# Shaping a minibinder for an antibiotic biosynthesis monooxygenase

A phenylalanine sits on a loop of our target, with a helix and several strands nearby completing the binding site. The target is an antibiotic biosynthesis monooxygenase from the Terrabacteria group, and the binder is a helical protein of 73 residues. Nothing here is measured: every structure and outcome is a computed prediction.

Target sequence: MFSISFIFKPGTYDDEFRRLDAATLAVAESTEGYLGSETWWSDDRTVCNAVYYWADFAHLPDFAQATTHRAAKSAYDRWYGGYQVVVAEVRGAYGDGRLPHLTSPIAKVRRPLAARDG

Starting binder: GEEEAEELLKFMQNLLAYAKSLKSLEEQKETSIEIFVYILAYQNDFPDEADESPEFQEFFQDYKTFNKEVMTQ

Co-folded model of the target and the binder:
């Protein structure tokens, strides 16, 4: 399992930026190995972390090529006050089953809370 | 500029050649992931070159073939 994180400071969060986000998700959903995505924000909404999860690395370059190519055709600096891209392999995960997550299928799980309530 | 883009492309081409020369599949996988990070940097820093350069497009096709072969072993 792999993740790719797009960590950025949005400059202008307009309708065109939202369309690019939707197009990126649509490419991911059509790419083999895509497992899902999640988005996290800093408390002050100045930093976004968009994380895409993949079963393997084999098709991830196809996704990144398509998404980067579309971003490059727009006024990039206007929408980003800075960015970091992180590619990571998920080596392990665990939880108590009370927070569903995209890594849950490979996680070590303590007894699920729903089962405890009966 | 164009000179920085050409320097990064040459570096990635050399790194892919190095990856192909490795004897360990695990080292090839690790190096393939590393090359991908530089490809992302190239596409973000030099978007016009990434879109228009035949040399980059040829390199990226070669990389995708290598990566798919290595990752599906």
């Amino acid at each position: 399992m792999f993740s790719i994180s797009f960590i950025f400071k949005p400059g202008t969060y307009d309708d065109e930026f939202r369309r690019l986000d939707a197009a990126t998700l649509a490419v991911a959903e059509s790419t083999e190995g895509y497992l899902g995505s999640e988005t996290w924000w800093s408390d002050d909404r100045t930093v976004c972390n968009a994380v895409y999860y993949w079963a393997d690395f084999a098709h991830l370059p196809d996704f990144a090529q398509a998404t980067t190519h579309r971003a490059a055709k727009s006024a990039y600096d206007r929408w980003y006050g800075g960015y970091q891209v992180v590619v990571a392999e998920v080596r392990g995960a665990y939880g108590d089953g009370r927070l569903p997550h995209l890594t849950s299928p490979i996680a070590k799980v303590r007894r699920p809370l729903a089962a405890r309530d009966g | 500029g164009e000179e920085e883009a050409e320097e990064l492309l040459k570096f990635m081409q050399n790194l892919l050649a190095y990856a192909k020369s490795l004897k360990s599949l695990e080292e090839q996988k690790e190096t393939s992931i590393e090359i991908f990070v530089y490809i992302l940097a190239y596409q973000n820093d030099f978007p016009d070159e990434a879109d228009e350069s035949p040399e980059f497009q040829e390199f990226f096709q070669d990389y995708k073939t290598f990566n798919k072969e290595v990752m599906t072993q």

Each round makes one or two changes to the template, meaning the best binder so far, and compares the variant with it.

## Binder helices 2 and 3

Problem 1. N44F replaces an amide on helix 2 with an aromatic ring. True or false: the variant is predicted to bind less tightly than the template.

Solution. False; it is predicted to bind more tightly. Binder Asn44 touches only target Tyr83, whereas phenylalanine also reaches target Phe6, Thr68 and Val85. The larger side chain plausibly covers this mostly nonpolar patch better. N44F joins the template.

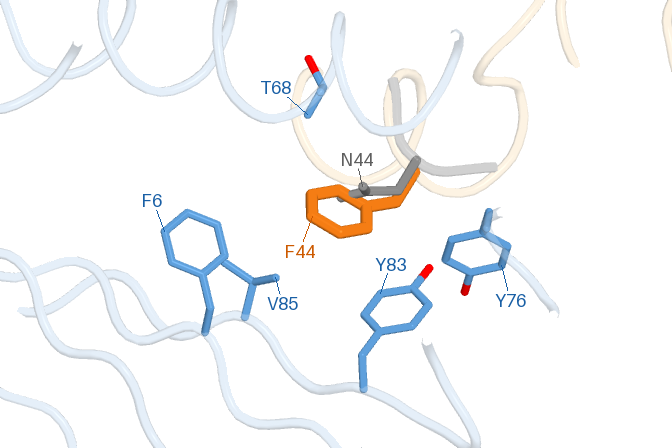
N44F near target Phe6, Thr68, Tyr83 and Val85, with the old side chain gray, the new one orange and the target's residues blue. The close-ups each come from a single predicted structure, whose polar contacts are dashed; some don't hold up in repeat predictions, and the text doesn't count them.

Problem 2. How does K23E, in a binder loop, look for binding when paired with F36H on helix 2?

Solution. Poor; predicted binding deteriorates sharply. Binder Phe36 lies against target Ile4, Phe57, Leu60, Pro61, Ala64 and Val87, of which histidine keeps only Phe57 and Pro61. Binder Lys64 also loses its hydrogen bond to target Gln65. Position 23 has no lasting target contact with either side chain. This round alone cannot divide the blame, and the template stays.

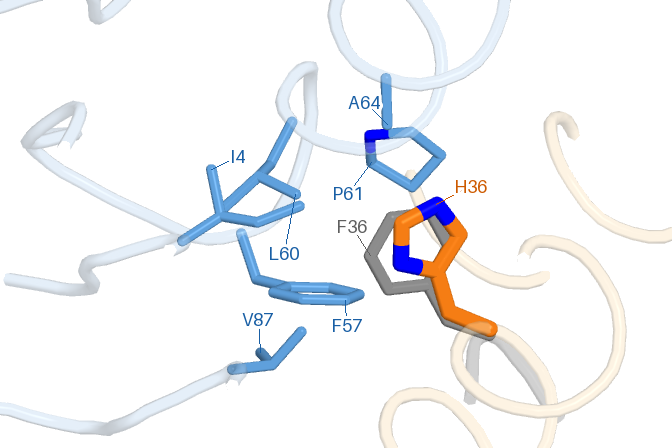
F36H among target Ile4, Phe57, Leu60, Pro61, Ala64 and Val87.

Problem 3. Where does a variant with D51L on helix 3 and F56Y on helix 4 land relative to the template?

Solution. About on par in predicted binding. Binder Asp51 gives up a hydrogen bond to target His69 and a salt bridge with Lys73, and leucine rests against target Arg70 instead. Nearby contacts with target Thr68 and Ala72 go too. Neither ring at position 56 steadily touches the target, so the contacts do not explain the tie. Neither change is kept.

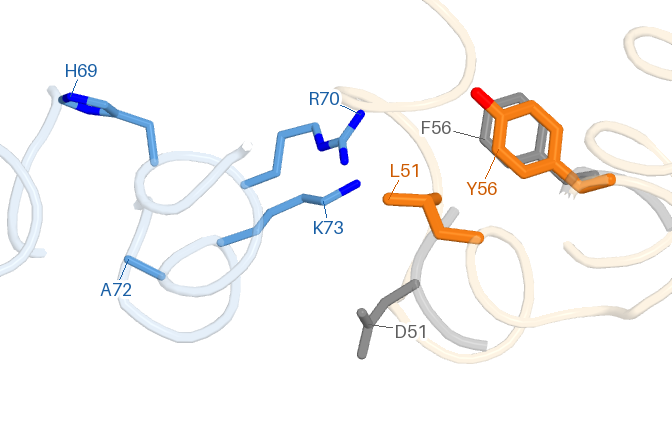
D51L and F56Y, shown with target His69, Arg70, Ala72 and Lys73.

Problem 4. Describe how a variant with F36H alone binds compared with the template.

Solution. It is predicted to bind more weakly. Histidine again retains only target Phe57 and Pro61, and the bond from binder Lys64 to target Gln65 again disappears. A polar ring probably suits this greasy hollow poorly. The drop is smaller than in round 2, suggesting that K23E adds a cost the contacts do not reveal. The template stays.

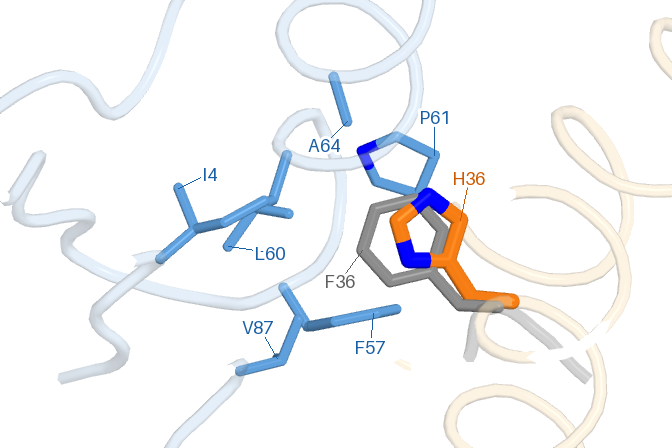
F36H by itself, with target Ile4, Phe57, Leu60, Pro61, Ala64 and Val87.

Problem 5. F36L and Q43A both shrink side chains on helix 2. Would the variant bind more weakly than the template, or more strongly?

Solution. More strongly, the prediction says. Binder Leu36 keeps target Phe57, Pro61 and Ala64 while letting go of Ile4, Leu60 and Val87. At position 43, glutamine's hydrogen bond to target Thr68 gives way to an alanine contact with target His69. Binder Leu40 now meets target Ala64. Smaller side chains may let the helix settle more comfortably, though this round cannot credit either separately. Both join the template.

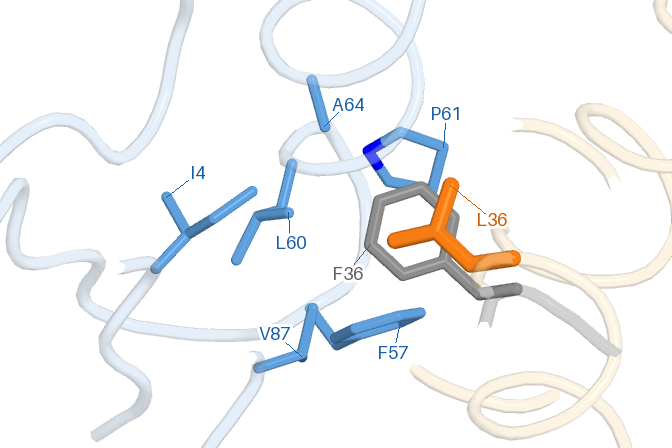
F36L beside target Ile4, Phe57, Leu60, Pro61, Ala64 and Val87.

Problem 6. D51L now comes alone. True or false: the variant is predicted to bind less tightly than the template.

Solution. True, and by a wide margin. Binder Asp51 hydrogen-bonds to target His69 and pairs with the positive charge of Lys73. Leucine can do neither and only grazes His69. Binder Leu40 also parts from target Ala64, and binder Pro47 from target Ala72. The carboxylate appears to secure this polar edge of the site, although round 3 tolerates its loss in a different setting. Asp51 stays.

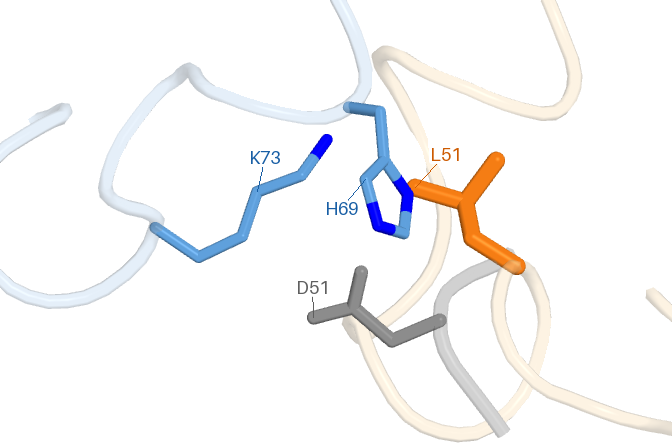
D51L near target His69 and Lys73, with the old binder superimposed on the new pose.

## Binder helices 4 and 2

Problem 7. How does F56Y alone, which adds a hydroxyl to a ring on helix 4, look for binding?

Solution. Promising: predicted binding improves. Binder Phe56 merely brushes target Gln65, while tyrosine hydrogen-bonds to it. The backbone of binder Pro47 gains a hydrogen bond to target His69, though binder Phe60 leaves target Pro61. The hydroxyl likely gives the glutamine a useful partner. Its benefit might offset D51L in round 3, but the bond is absent there, so that reading is uncertain. F56Y joins the template.

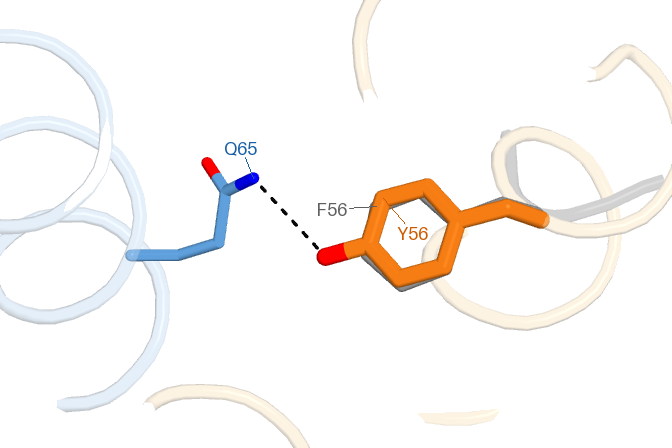
F56Y next to target Gln65.

Problem 8. Where does K68Y, farther along helix 4, land relative to the template?

Solution. On par in predicted binding. Binder Lys68 leans on His59 in the target's loop, and tyrosine does the same. Either a long aliphatic stem or a ring seems able to supply this contact. The template keeps lysine.

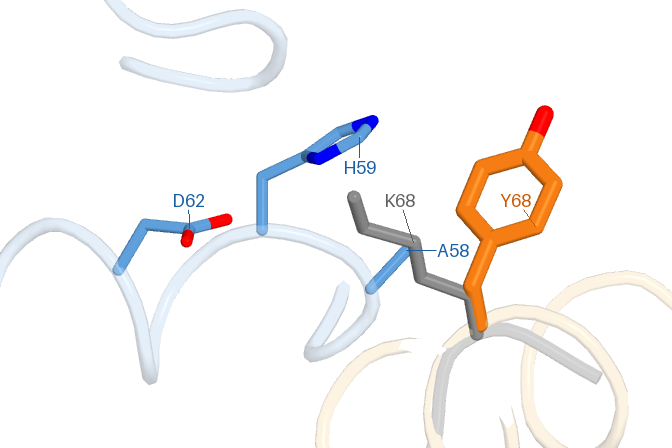
K68Y near target Ala58, His59 and Asp62.

Problem 9. L36F restores the original ring on helix 2. Describe how this variant binds compared with the template.

Solution. It is predicted to bind much more weakly. Phenylalanine keeps leucine's partners, target Phe57, Pro61 and Ala64, and adds Leu60 and Val87, yet binder Ala43 loses touch with target Thr68. The bulkier ring may prop the helix away from its best seating. Touching more residues need not mean fitting better. This isolates a preference for Leu36 in the current template, and it stays.

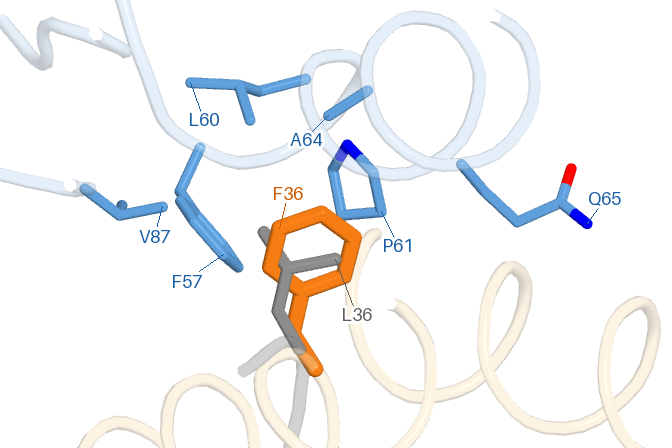
L36F among target Phe57, Leu60, Pro61, Ala64 and Val87.

Problem 10. F44Q puts an amide back at position 44, longer than the original. Would the variant bind more weakly than the template, or more strongly?

Solution. Probably neither; predicted binding is roughly equal. In this template, binder Phe44 contacts target Thr68, Trp79 and Tyr83, while glutamine keeps only Tyr83. The contacts do not explain why that costs so little. Read alongside round 1, the result suggests that reach may matter more than aromatic character. Phe44 stays.

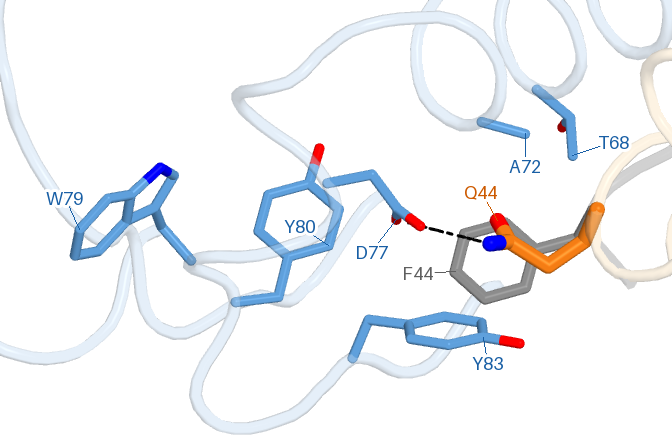
F44Q near target Thr68, Trp79 and Tyr83.

## Along the target's helix

Problem 11. A50Y puts a large ring on helix 3. True or false: the variant is predicted to bind less tightly than the template.

Solution. True, it is. Binder Ala50 only skims target His69. Tyrosine lies against target Gln65 and His69, hydrogen-bonding to the Gln65 backbone and to Thr68. Other contacts appear too, including a salt bridge from binder Lys68 to target Asp62. However, binder Leu36 and Leu40 both leave target Ala64, and binder Ile39 leaves target Gln65. The ring may win its own contacts by displacing helix 2. Ala50 stays.

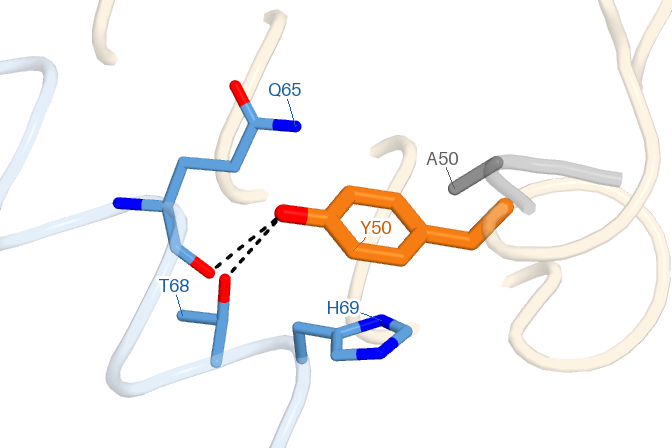
A50Y beside target Gln65, Thr68 and His69.

Problem 12. How does L40H, in the middle of helix 2, look for binding?

Solution. Poor; predicted binding falls steeply. Binder Leu40 spans target Ala64 on the helix and Val85 on a strand. Histidine keeps Val85 but trades Ala64 for Ile4. Binder Ile39, Ala43 and Phe44 lose contacts with target Gln65, His69 and Thr68, respectively, and new hydrogen bonds elsewhere do not compensate. A rigid polar ring probably fits this nonpolar gap badly. Leu40 stays.

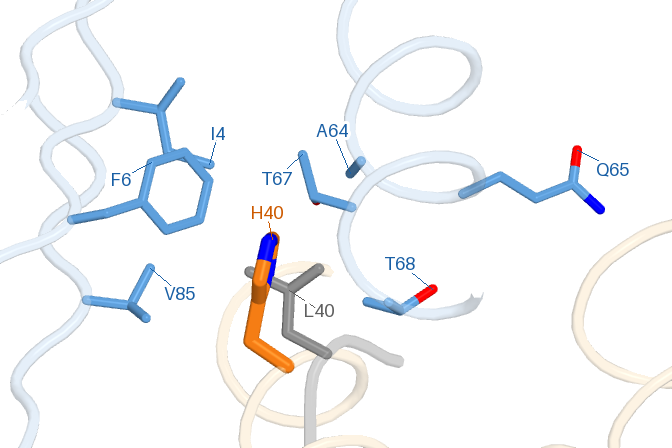
L40H among target Ile4, Ala64, Thr68 and Val85.

## From the Phe57 loop across the site

Problem 13. Where does Y63K, on helix 4, land relative to the template?

Solution. Far below it in predicted binding. Binder Tyr63 rests on target Pro61, which lysine hardly reaches. Binder Lys68 also loses target His59, although binder Leu36 and Tyr56 add contacts. Aromatic faces stack well on proline, and a flexible charged chain is likely a poor substitute. Tyr63 stays.

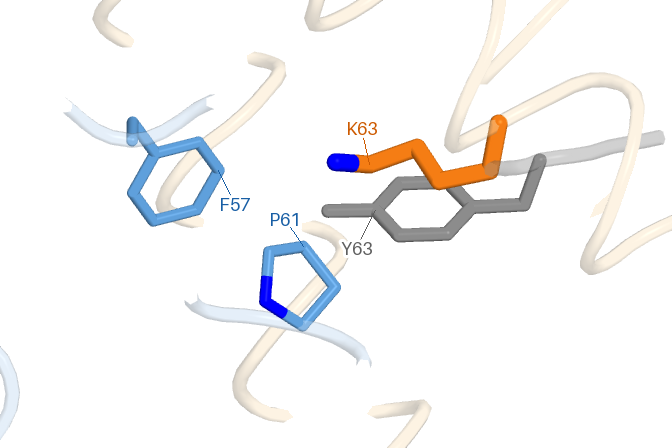
Y63K near target Phe57 and Pro61.

Problem 14. I33V trims a carbon from a side chain on helix 2. Describe how the variant binds compared with the template.

Solution. It is predicted to bind about as well. Both isoleucine and valine nestle against target Phe2 and Phe57, so the smaller branched side chain apparently suffices. The template keeps Ile33.

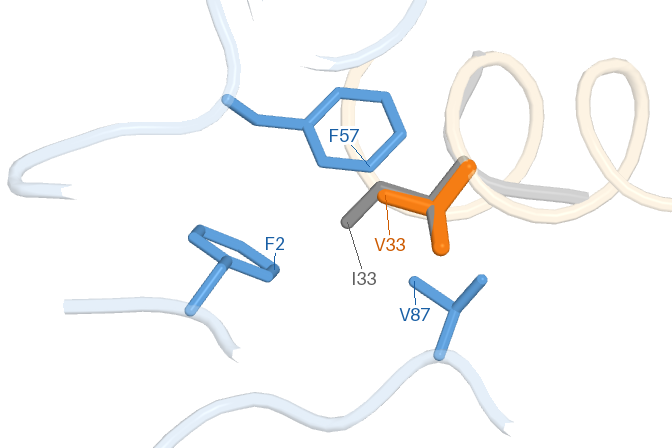
I33V beside target Phe2, Phe57 and Val87.

Problem 15. Would a variant with P47N on helix 3 and Y56T on helix 4 bind more weakly than the template, or more strongly?

Solution. Much more weakly, according to the prediction. Binder Pro47 touches target Ala72 and Lys73 and makes a backbone hydrogen bond to His69; asparagine keeps only Ala72. Threonine, probably too short, loses the bond that binder Tyr56 makes to target Gln65. Binder Ile39 and Ala43 lose contacts as well, while binder Lys64 and Lys68 gain polar ones. Either change could drive the drop, and neither is kept.

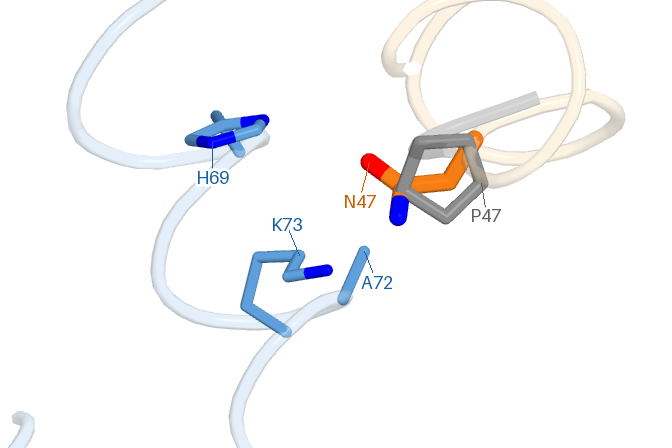
P47N near target His69, Ala72 and Lys73.

Problem 16. L40N places a small amide on helix 2. True or false: the variant is predicted to bind less tightly than the template.

Solution. True. Asparagine hydrogen-bonds to target Thr68 but gives up leucine's contacts with target Ala64 and Val85. Together with the histidine result, this suggests that nonpolar filling is worth more here than a polar partner. Leu40 stays.

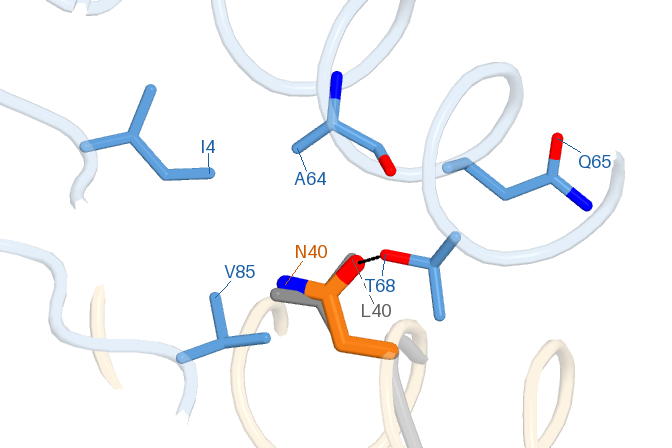
L40N among target Ala64, Thr68 and Val85.

## The whole interface

The best design is the template from round 7, carrying F36L, Q43A, N44F and F56Y. It is predicted to bind far better than the starting binder, and its modelled interface is a confident one.

Final binder: GEEEAEELLKFMQNLLAYAKSLKSLEEQKETSIEILVYILAYAFDFPDEADESPEYQEFFQDYKTFNKEVMTQ

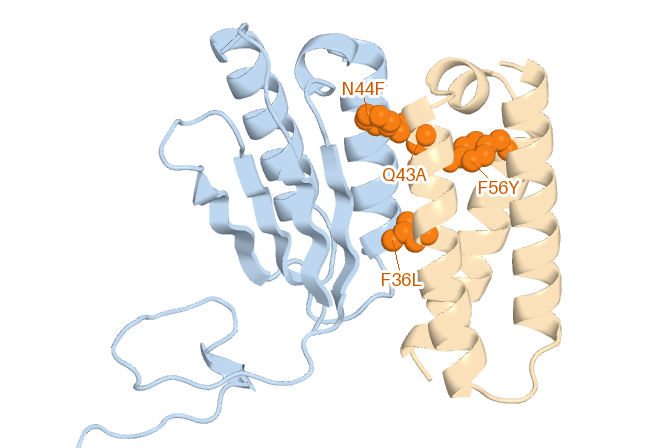
The final complex, with the target pale blue, the binder pale orange and the side chains that differ from the start as orange spheres.

The predictions favor a nonpolar core of moderate bulk on binder helix 2. Leucine suits position 36, against target Phe57, Pro61 and Ala64, and position 40, between target Ala64 and Val85. Position 33 accepts isoleucine or valine. Position 44 takes phenylalanine beside target Tyr83, with glutamine doing about as well. Ala43 fits along the target's helix, though it is never tested alone.

Around that core, they favor binder Tyr63 on target Pro61, Tyr56 bonding to target Gln65, and Asp51 engaging target His69 and Lys73. Binder Pro47 and the contacts of binder Asn67 and Met71 with the target's Phe57 loop complete the modelled interface, their separate worth untested, while position 68 accepts lysine or tyrosine.

The predictions disfavor either ring tried at position 36, polar side chains at 40, a bulky tyrosine at 50, lysine at 63 and removal of the charge at 51, even when such changes bring new contacts.